# Nanobody substitutions against a bacterial helix-turn-helix regulator

The nanobody covered a largely helical surface of a bacterial helix-turn-helix transcriptional regulator, with two arginines, several small polar side chains and adjoining loops. All structures and outcomes described here were computational predictions, and none was measured experimentally.

Target sequence: MESYLDIERLASLVRKKRGSRGLRETATDIGNVSPSTLSRVESGKMPDMETFVALCNWLQVPPAELFRTSKEEQLDTPEAIAIQLRADKNLDPAIANALASLVKAAYRDLSQNDGELKQDP

Starting nanobody: QVKLQESGGGLVQPGGSLRLSCASSVPLFSLEDAGWYRQAPGKQRELVAGISIDGDTDYADSVKGRFTISRDDAKNTVFLQMNSLTTEDTAVYYCNAFPKDGESDDDYWGQGTQVTVSS

Modelled complex:
Amino acid sequence: MESYLDIERLASLVRKKRGSRGLRETATDIGNVSPSTLSRVESGKMPDMETFVALCNWLQVPPAELFRTSKEEQLDTPEAIAIQLRADKNLDPAIANALASLVKAAYRDLSQNDGELKQDP
Amino acid sequence: QVKLQESGGGLVQPGGSLRLSCASSVPLFSLEDAGWYRQAPGKQRELVAGISIDGDTDYADSVKGRFTISRDDAKNTVFLQMNSLTTEDTAVYYCNAFPKDGESDDDYWGQGTQVTVSS
């Protein structure tokens, strides 16, 4: 999940909407997000699921728009990642296959906004 | 571990002033933001003021124009100047800060200092 979330886009949207307002005032407006968490997301750190949902609600952005779904991220990207994972000599082949399957499943979900998390290895 | 120690609380008459201090055990430049919260008996803790490392401030609407937050990096201390106090300002005031580039969502909290505004 985390490798498919466009954290840099999320951070940019958060910075833009916050603008010149303080972190503490903004976190209060969002609800269920601390100022330190807001700062970490703006710096490109992955949020947990509860934070991500709170941010999407505050931004008024569907969560699906924050996953990598551009044409440049289509079939070639997931296949290239899978090939690199399977070729990595530092990874156990079973782990590499599981990661590759997860990557492919996540990109399928992003392309269709629905999908299966598992993939036949 | 970061420690924050508040001081400057006490009893003051309506219309009076107090200055709260929050001393930090680490240099303030290692903190992304510091601020003050307060909690009156039977109420939820609420934001009072915040100040970023860049010096940007924010204030709750109820204190704008009366309270001023500031920082002194040489003294490792954040201040809250409270003017024109009313009985509604009676609360325990807490200092809060979080680090730059922290690895967790945990904030640092002080123990609190009592401010009582009464005749």
């Amino acid at each position: 999940m985390e490798s498919y979330l466009d954290i840099e886009r999320l951070a940019s949207l958060v910075r833009k909407k916050r603008g010149s307002r303080g972190l503490r005032e903004t976190a209060t407006d969002i609800g269920n997000v601390s100022p330190s968490t807001l700062s970490r997301v703006e710096s490109g750190k992955m949020p947990d699921m509860e934070t991500f949902v709170a941010l999407c609600n505050w931004l008024q952005v569907p969560p699906a728009e924050l996953f990598r779904t551009s044409k440049e991220e289509q079939l070639d990207t997931p296949e290239a990642i899978a090939i690199q994972l399977r070729a990595d000599k530092n990874l156990d082949p079973a782990i590499a296959n599981a990661l590759a399957s997860l990557v492919k499943a996540a990109y399928r979900d992003l392309s269709q906004n629905d999908g299966e998390l598992k993939q036949d290895p | 571990q970061v420690k924050l120690q508040e001081s400057g609380g006490g009893l003051v008459q309506p219309g009076g002033s107090l200055r709260l201090s929050c001393a930090s055990s680490v240099p303030l430049f290692s903190l992304e933001d510091a601020g003050w919260y307060r909690q009156a008996p039977g109420k939820q803790r609420e934001l009072v003021a915040g100040i970023s490392i860049d010096g940007d401030t924010d204030y709750a609407d109820s204190v704008k124009g009366r309270f001023t937050i500031s920082r002194d990096d040489a003294k490792n201390t954040v201040f809250l100047q409270m003017n024109s106090l009313t009985t509604e300002d009676t609360a325990v005031y807490y200092c809060n800060a979080f680090p730059k580039d922290g690895e967790s969502d945990d904030d640092y909290w002080g123990q609190g200092t009592q401010v009582t505004v009464s005749s």

Numbering is sequential along each chain and follows no antibody scheme. At the start, binder D33, Y37, L47 and N96 surrounded target R24, while binder F98 lay against target L23, P35, S36 and S39. Further along CDR3, binder G102, D105 and D107 made polar contacts in the region of target S36, T37 and R40. Each candidate was built from and compared with the best design so far, called the baseline. All substitutions were in the binder.

## 1. D58E

In CDR2, D58 rested against target G22 and E25, hydrogen-bonding to the E25 backbone despite their like charges. With glutamate here, predicted binding was stronger, and the candidate became the baseline.

E58 touched target G22 and R24 and hydrogen-bonded to the backbone of L23, R24 and E25. The like charge remained nearby, but the extra methylene probably let the carboxylate reach more backbone amides at the start of this helix.

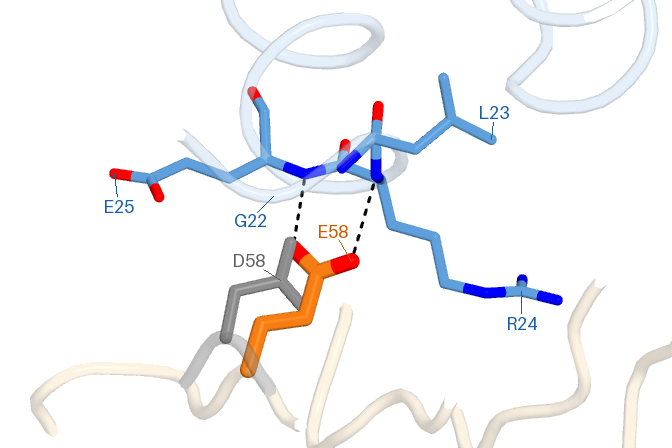
D58E beside target G22, L23, R24 and E25, with the old side chain gray, the new one orange and target residues blue. The close-ups each come from a single predicted structure, whose polar contacts are dashed; only those that persist from model to model count as bonds in the text.

## 2. E32A and P99T

E32 in CDR1 grazed target S39, and P99 in CDR3 had no persistent contact. The pair scored far below the baseline. No reliable pose emerged, so the loss could not be traced to particular contacts.

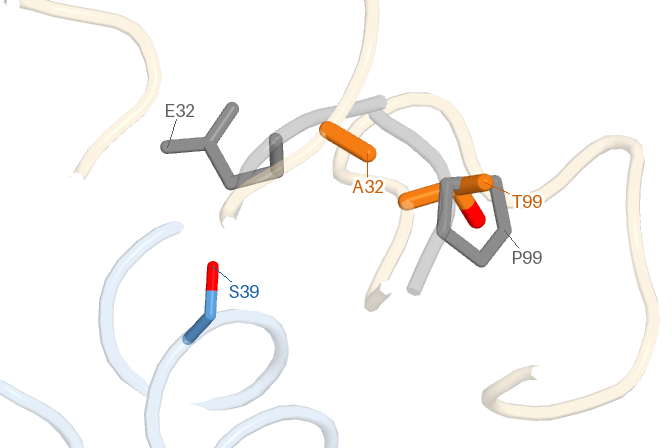
E32A and P99T with target S39, the variant superimposed on the earlier pose.

## 3. K100L

K100 in CDR3 made no consistent contact with the target. Its replacement was predicted to be harmful. Leucine also found no partner, and binder F98 lost its packing against target S39, suggesting an indirect effect on the loop.

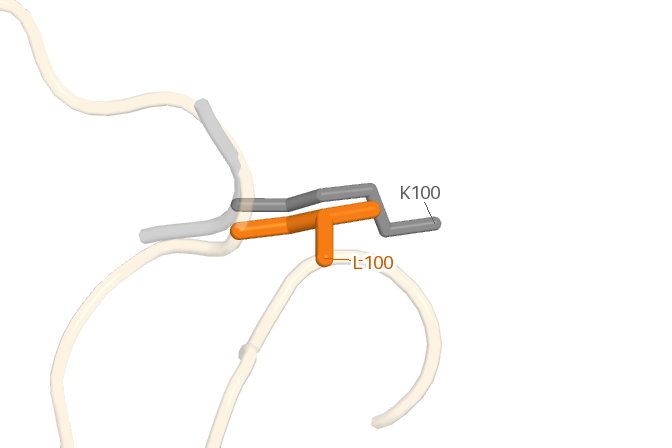
K100L, with no target residue near enough to show.

## 4. D54R and D106E

D54 in CDR2 had no stable contact, while D106 in CDR3 brushed target S36. This candidate was more likely to bind, by the model, and both substitutions were carried forward.

Neither new residue added a contact, and binder D105 and D107 lost hydrogen bonds to target S36. The contacts did not explain the gain, and neither substitution could be credited alone.

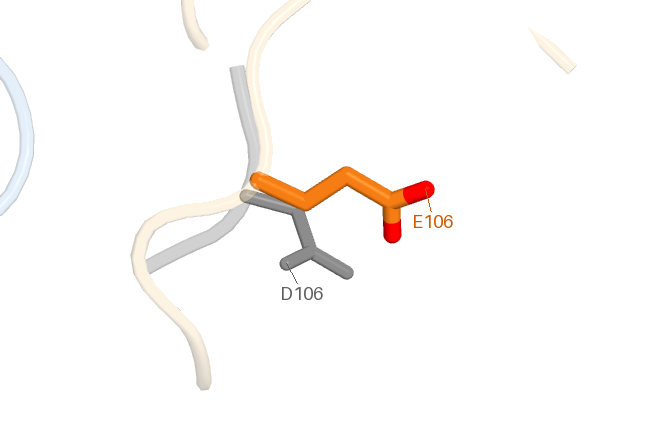
D106E, with no target residue within drawing range.

## 5. E32I

E32 had only marginal contact with target S39. The isoleucine variant was expected to be a much weaker binder. I32 made no lasting contact, but so small a change hardly explained the penalty; the glutamate may have mattered through its charge or its effect on CDR1 shape.

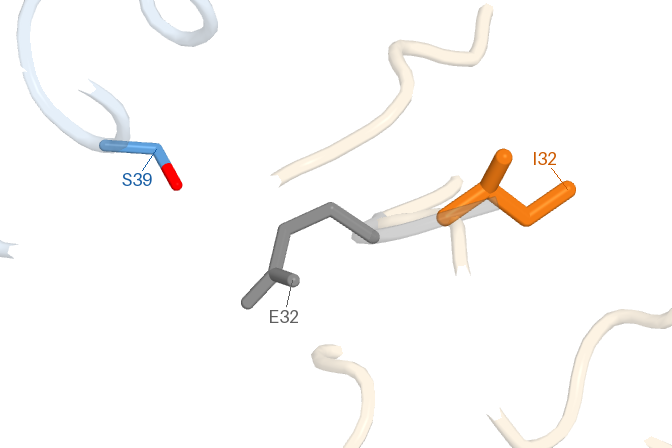
E32I near target S39.

## 6. E32Q and D105H

E32 skimmed target S39, and D105 in CDR3 hydrogen-bonded to target T37. Predicted binding was much weaker after both were replaced.

Q32 kept the faint contact, while H105 lay against target R40 and hydrogen-bonded to it instead of T37. Removing two negative charges near an arginine-bearing surface may have been costly, although their effects were not separated.

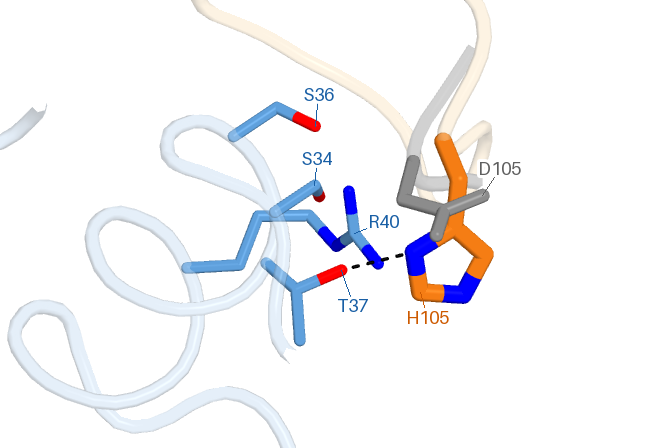
D105H among target S34, S36, T37 and R40.

## 7. S52D and E58D

In CDR2, S52 lacked a regular partner, whereas E58 engaged the backbone of target L23, R24 and E25. The candidate scored far below the baseline.

D52 remained unengaged, and D58 retained only E25. Contacts gained by binder D33 and N96 with target R24, and by binder D107 with target S36, did not compensate. Shorter reach at position 58 was a plausible contributor.

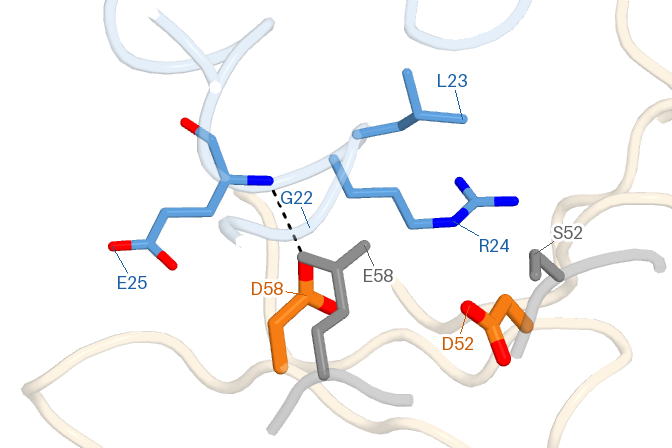
E58D and S52D with target G22, L23, R24 and E25.

## 8. E58D

This substitution shortened E58 alone, where it met the target stretch from G22 to E25. The reversion was predicted to be very harmful.

D58 still hydrogen-bonded to the backbone of target R24 and E25, but no longer to L23. This supported the inference that the site favored the length of glutamate, since the charge was unchanged.

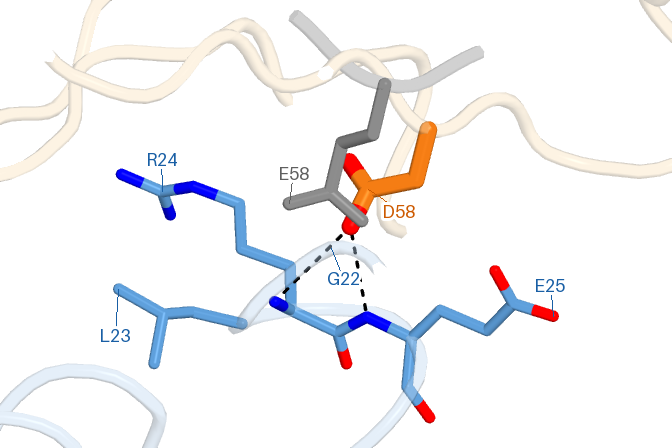
E58D beside target G22, L23, R24 and E25.

## 9. E32A and E58D

E32 lightly touched target S39, and E58 held the target backbone from L23 to E25. By the model, the double variant was far less likely to bind. It had no dependable pose, and the outcome agreed with the losses from changing either position separately.

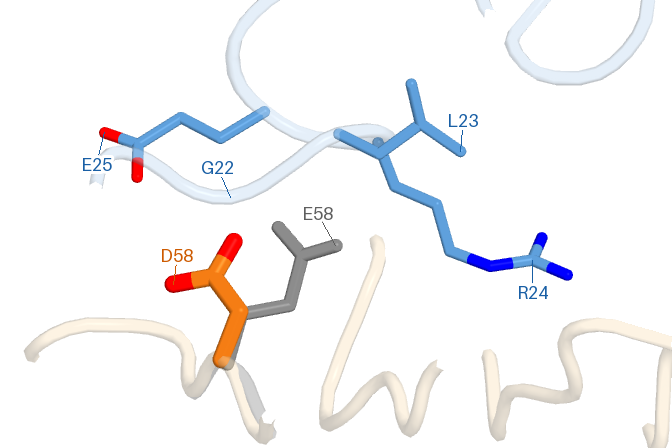
E58D with target G22, L23, R24 and E25, the variant overlaid on the earlier pose.

## 10. G35A and D105Y

G35 in CDR1 just reached target R24, and D105 hydrogen-bonded to target T37. A much weaker binder was expected from this pair. The complex could not be placed with confidence; added bulk at either position might have interfered.

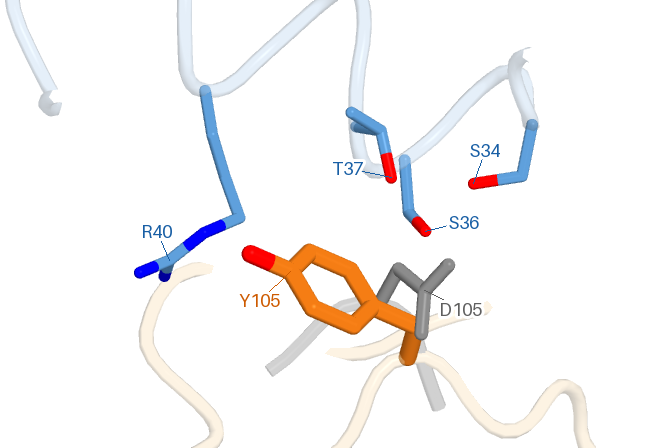
D105Y with target S34, S36, T37 and R40.

## 11. P99T

P99, which had no sustained target contact, was now replaced alone. The candidate scored below the baseline. T99 also lacked a partner, so contacts offered no explanation, though the proline ring may have restrained CDR3 beside binder F98.

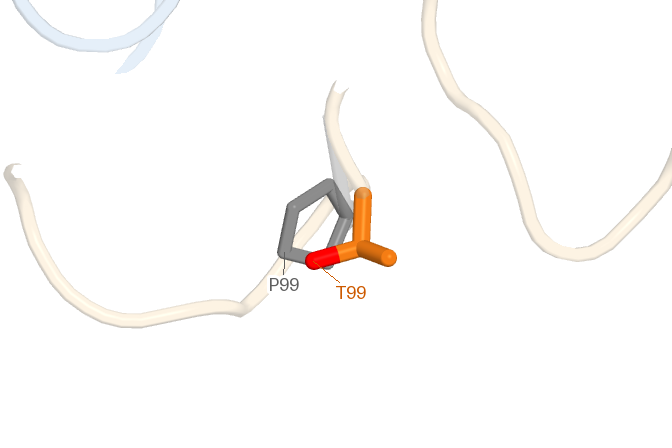
P99T, with no target residue close enough to appear.

## 12. S104W

S104 in CDR3 made glancing contacts with target S36 and R40. Predicted binding was weaker with tryptophan.

W104 nevertheless spread across target T37, R40, V41, K45, M46 and P47. Broader contact was evidently insufficient, perhaps because the large, rigid ring prevented the loop from seating well.

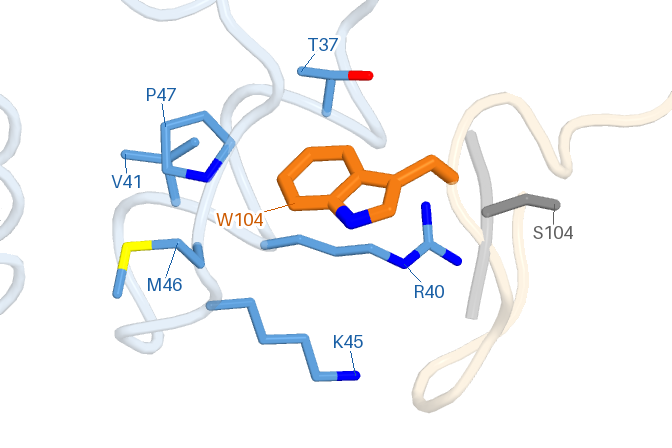
S104W against target T37, R40, V41, K45, M46 and P47.

## 13. F98L and G102P

Within CDR3, F98 nestled against target L23, P35, S36 and S39, and the G102 backbone hydrogen-bonded to target R40. Together, the substitutions were predicted to be very harmful.

No trustworthy pose was obtained. Leucine offers less surface than phenylalanine, and proline restricts the backbone and removes its amide hydrogen, so either could have been responsible.

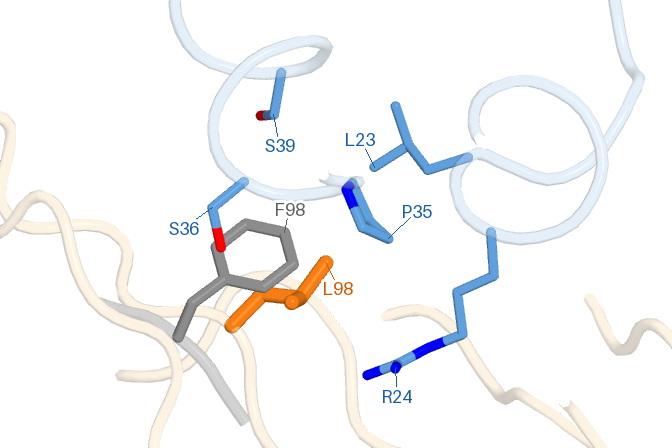
F98L with target L23, R24, P35, S36 and S39.

## 14. T57I

T57 in CDR2 did not consistently touch the target. Isoleucine was predicted to be harmless but brought no clear gain, so it was not kept. I57 was equally unengaged, which probably explained the tolerance.

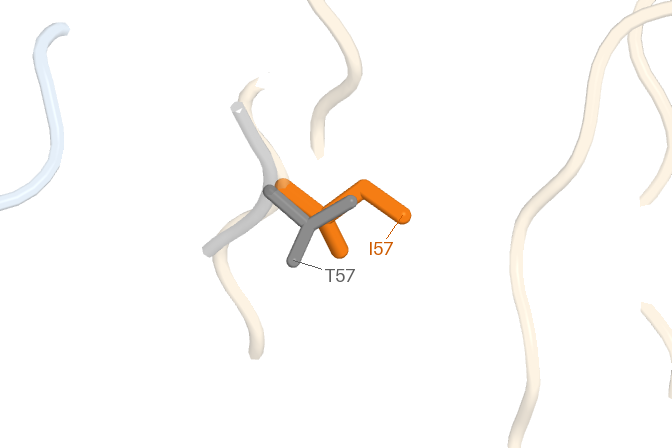
T57I, with no target residue near enough to draw.

## 15. S104I

The baseline still carried S104, in slight contact with target S36 and R40. Isoleucine was predicted to be helpful and entered the baseline.

I104 packed against target T37, K45 and P47, and its backbone hydrogen-bonded to T37 and R40, including a main-chain pairing with T37. Backbone hydrogen bonds also appeared from binder N96 to target R24 and from binder P99 and E106 to target R40, although binder D105 lost its bond to T37. Unlike tryptophan, the compact branched side chain apparently supplied nonpolar packing while letting the loop backbone engage.

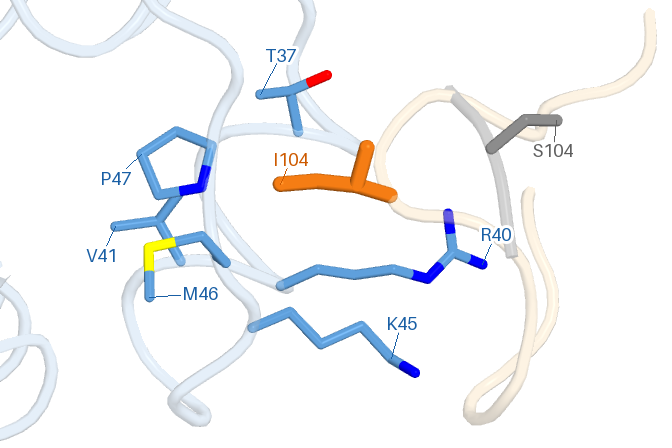
S104I against target T37, R40, V41, K45, M46 and P47.

## 16. A34I

A34 in CDR1 scarcely contacted target R24. Enlarging it made the design less likely to bind, by the model.

I34 itself remained marginal, but binder D33 and F98 lost packing on target L23 and gained contacts with R24. At target R40, binder I104 gained packing while binder P99 lost its hydrogen bond. The bulk probably shifted neighboring residues unfavorably.

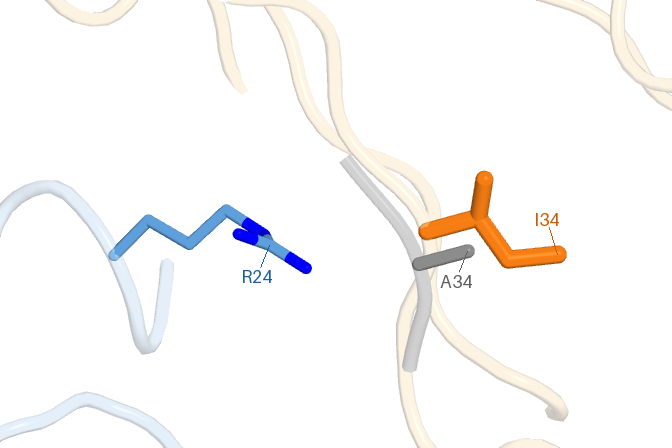
A34I near target R24.

## 17. E103T and I104S

In CDR3, the E103 backbone hydrogen-bonded to target R40, and I104 engaged target T37, R40, K45 and P47. This candidate scored below the baseline.

Both new residues merely brushed R40. Binder D33, Y37 and P99 also lost contacts with target L23, R24 and R40, respectively. Undoing the isoleucine likely contributed, but the role of E103T was not isolated.

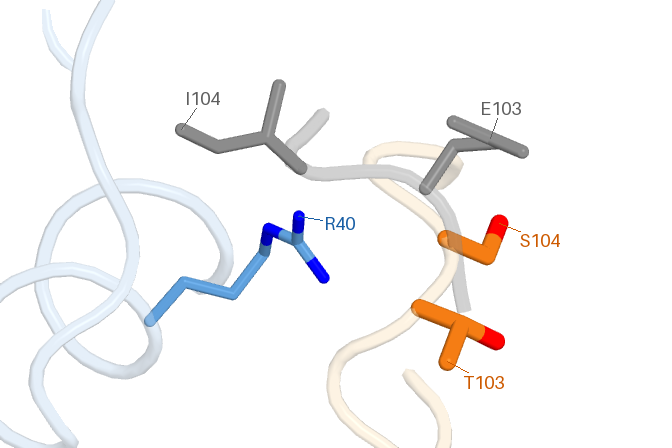
I104S and E103T with target R40, the old binder superimposed on the new pose.

## 18. D105N and D107G

In CDR3, D105 loosely bordered target S34, S36, T37 and R40, and D107 grazed S36. Predicted binding became much weaker. Without a reliable pose the cause was uncertain, with lost negative charge and added loop flexibility both possible.

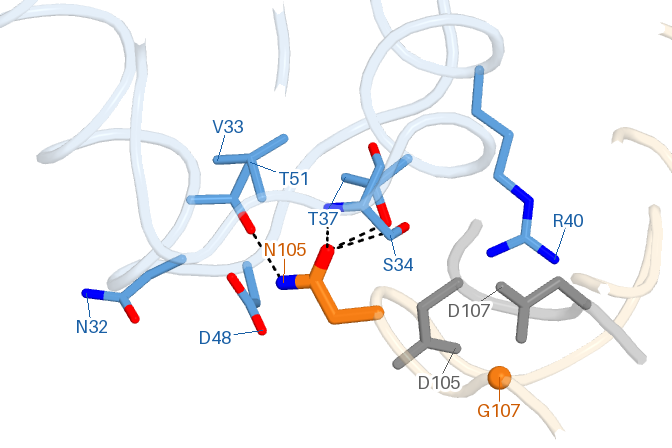
D105N and D107G with target N32, V33, S34, T37, R40, D48 and T51.

## Final design and target preferences

The best design was candidate 15, carrying D54R, D58E, S104I and D106E. It scored far above the starting nanobody, and its interface was predicted with moderate confidence.

Final nanobody: QVKLQESGGGLVQPGGSLRLSCASSVPLFSLEDAGWYRQAPGKQRELVAGISIRGDTEYADSVKGRFTISRDDAKNTVFLQMNSLTTEDTAVYYCNAFPKDGEIDEDYWGQGTQVTVSS

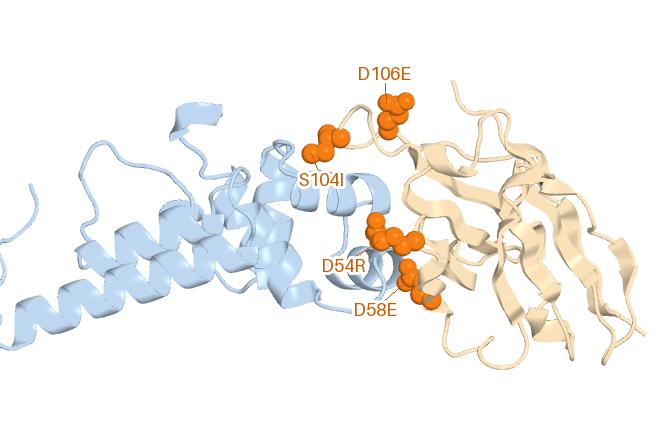
The final complex, with the target pale blue, the binder pale orange and side chains that differ from the start as orange spheres.

The predictions favored enclosing target R24 with a salt bridge from binder D33, hydrogen bonds from Y37 and N96, and packing from Y37 and L47, although these residues were never varied. Beside them, binder position 58 favored glutamate, long enough to reach the target backbone from L23 to E25. In CDR3, the preferred design placed aromatic F98 against target L23, P35, S36 and S39, and a medium-sized branched hydrophobe at 104 against target T37, K45 and P47. The loop backbone supplied hydrogen bonds to target T37, R40 and K45.

In the binder, the predictions disfavored aspartate at 58, tryptophan at 104, isoleucine at 32 or 34, and the substitutions P99T and K100L. Every candidate that replaced E32 or D105 fared much worse, although D105 was only changed alongside other residues. The model thus favored retaining these acidic residues and the CDR3 residues next to F98, even where their side chains made little direct contact.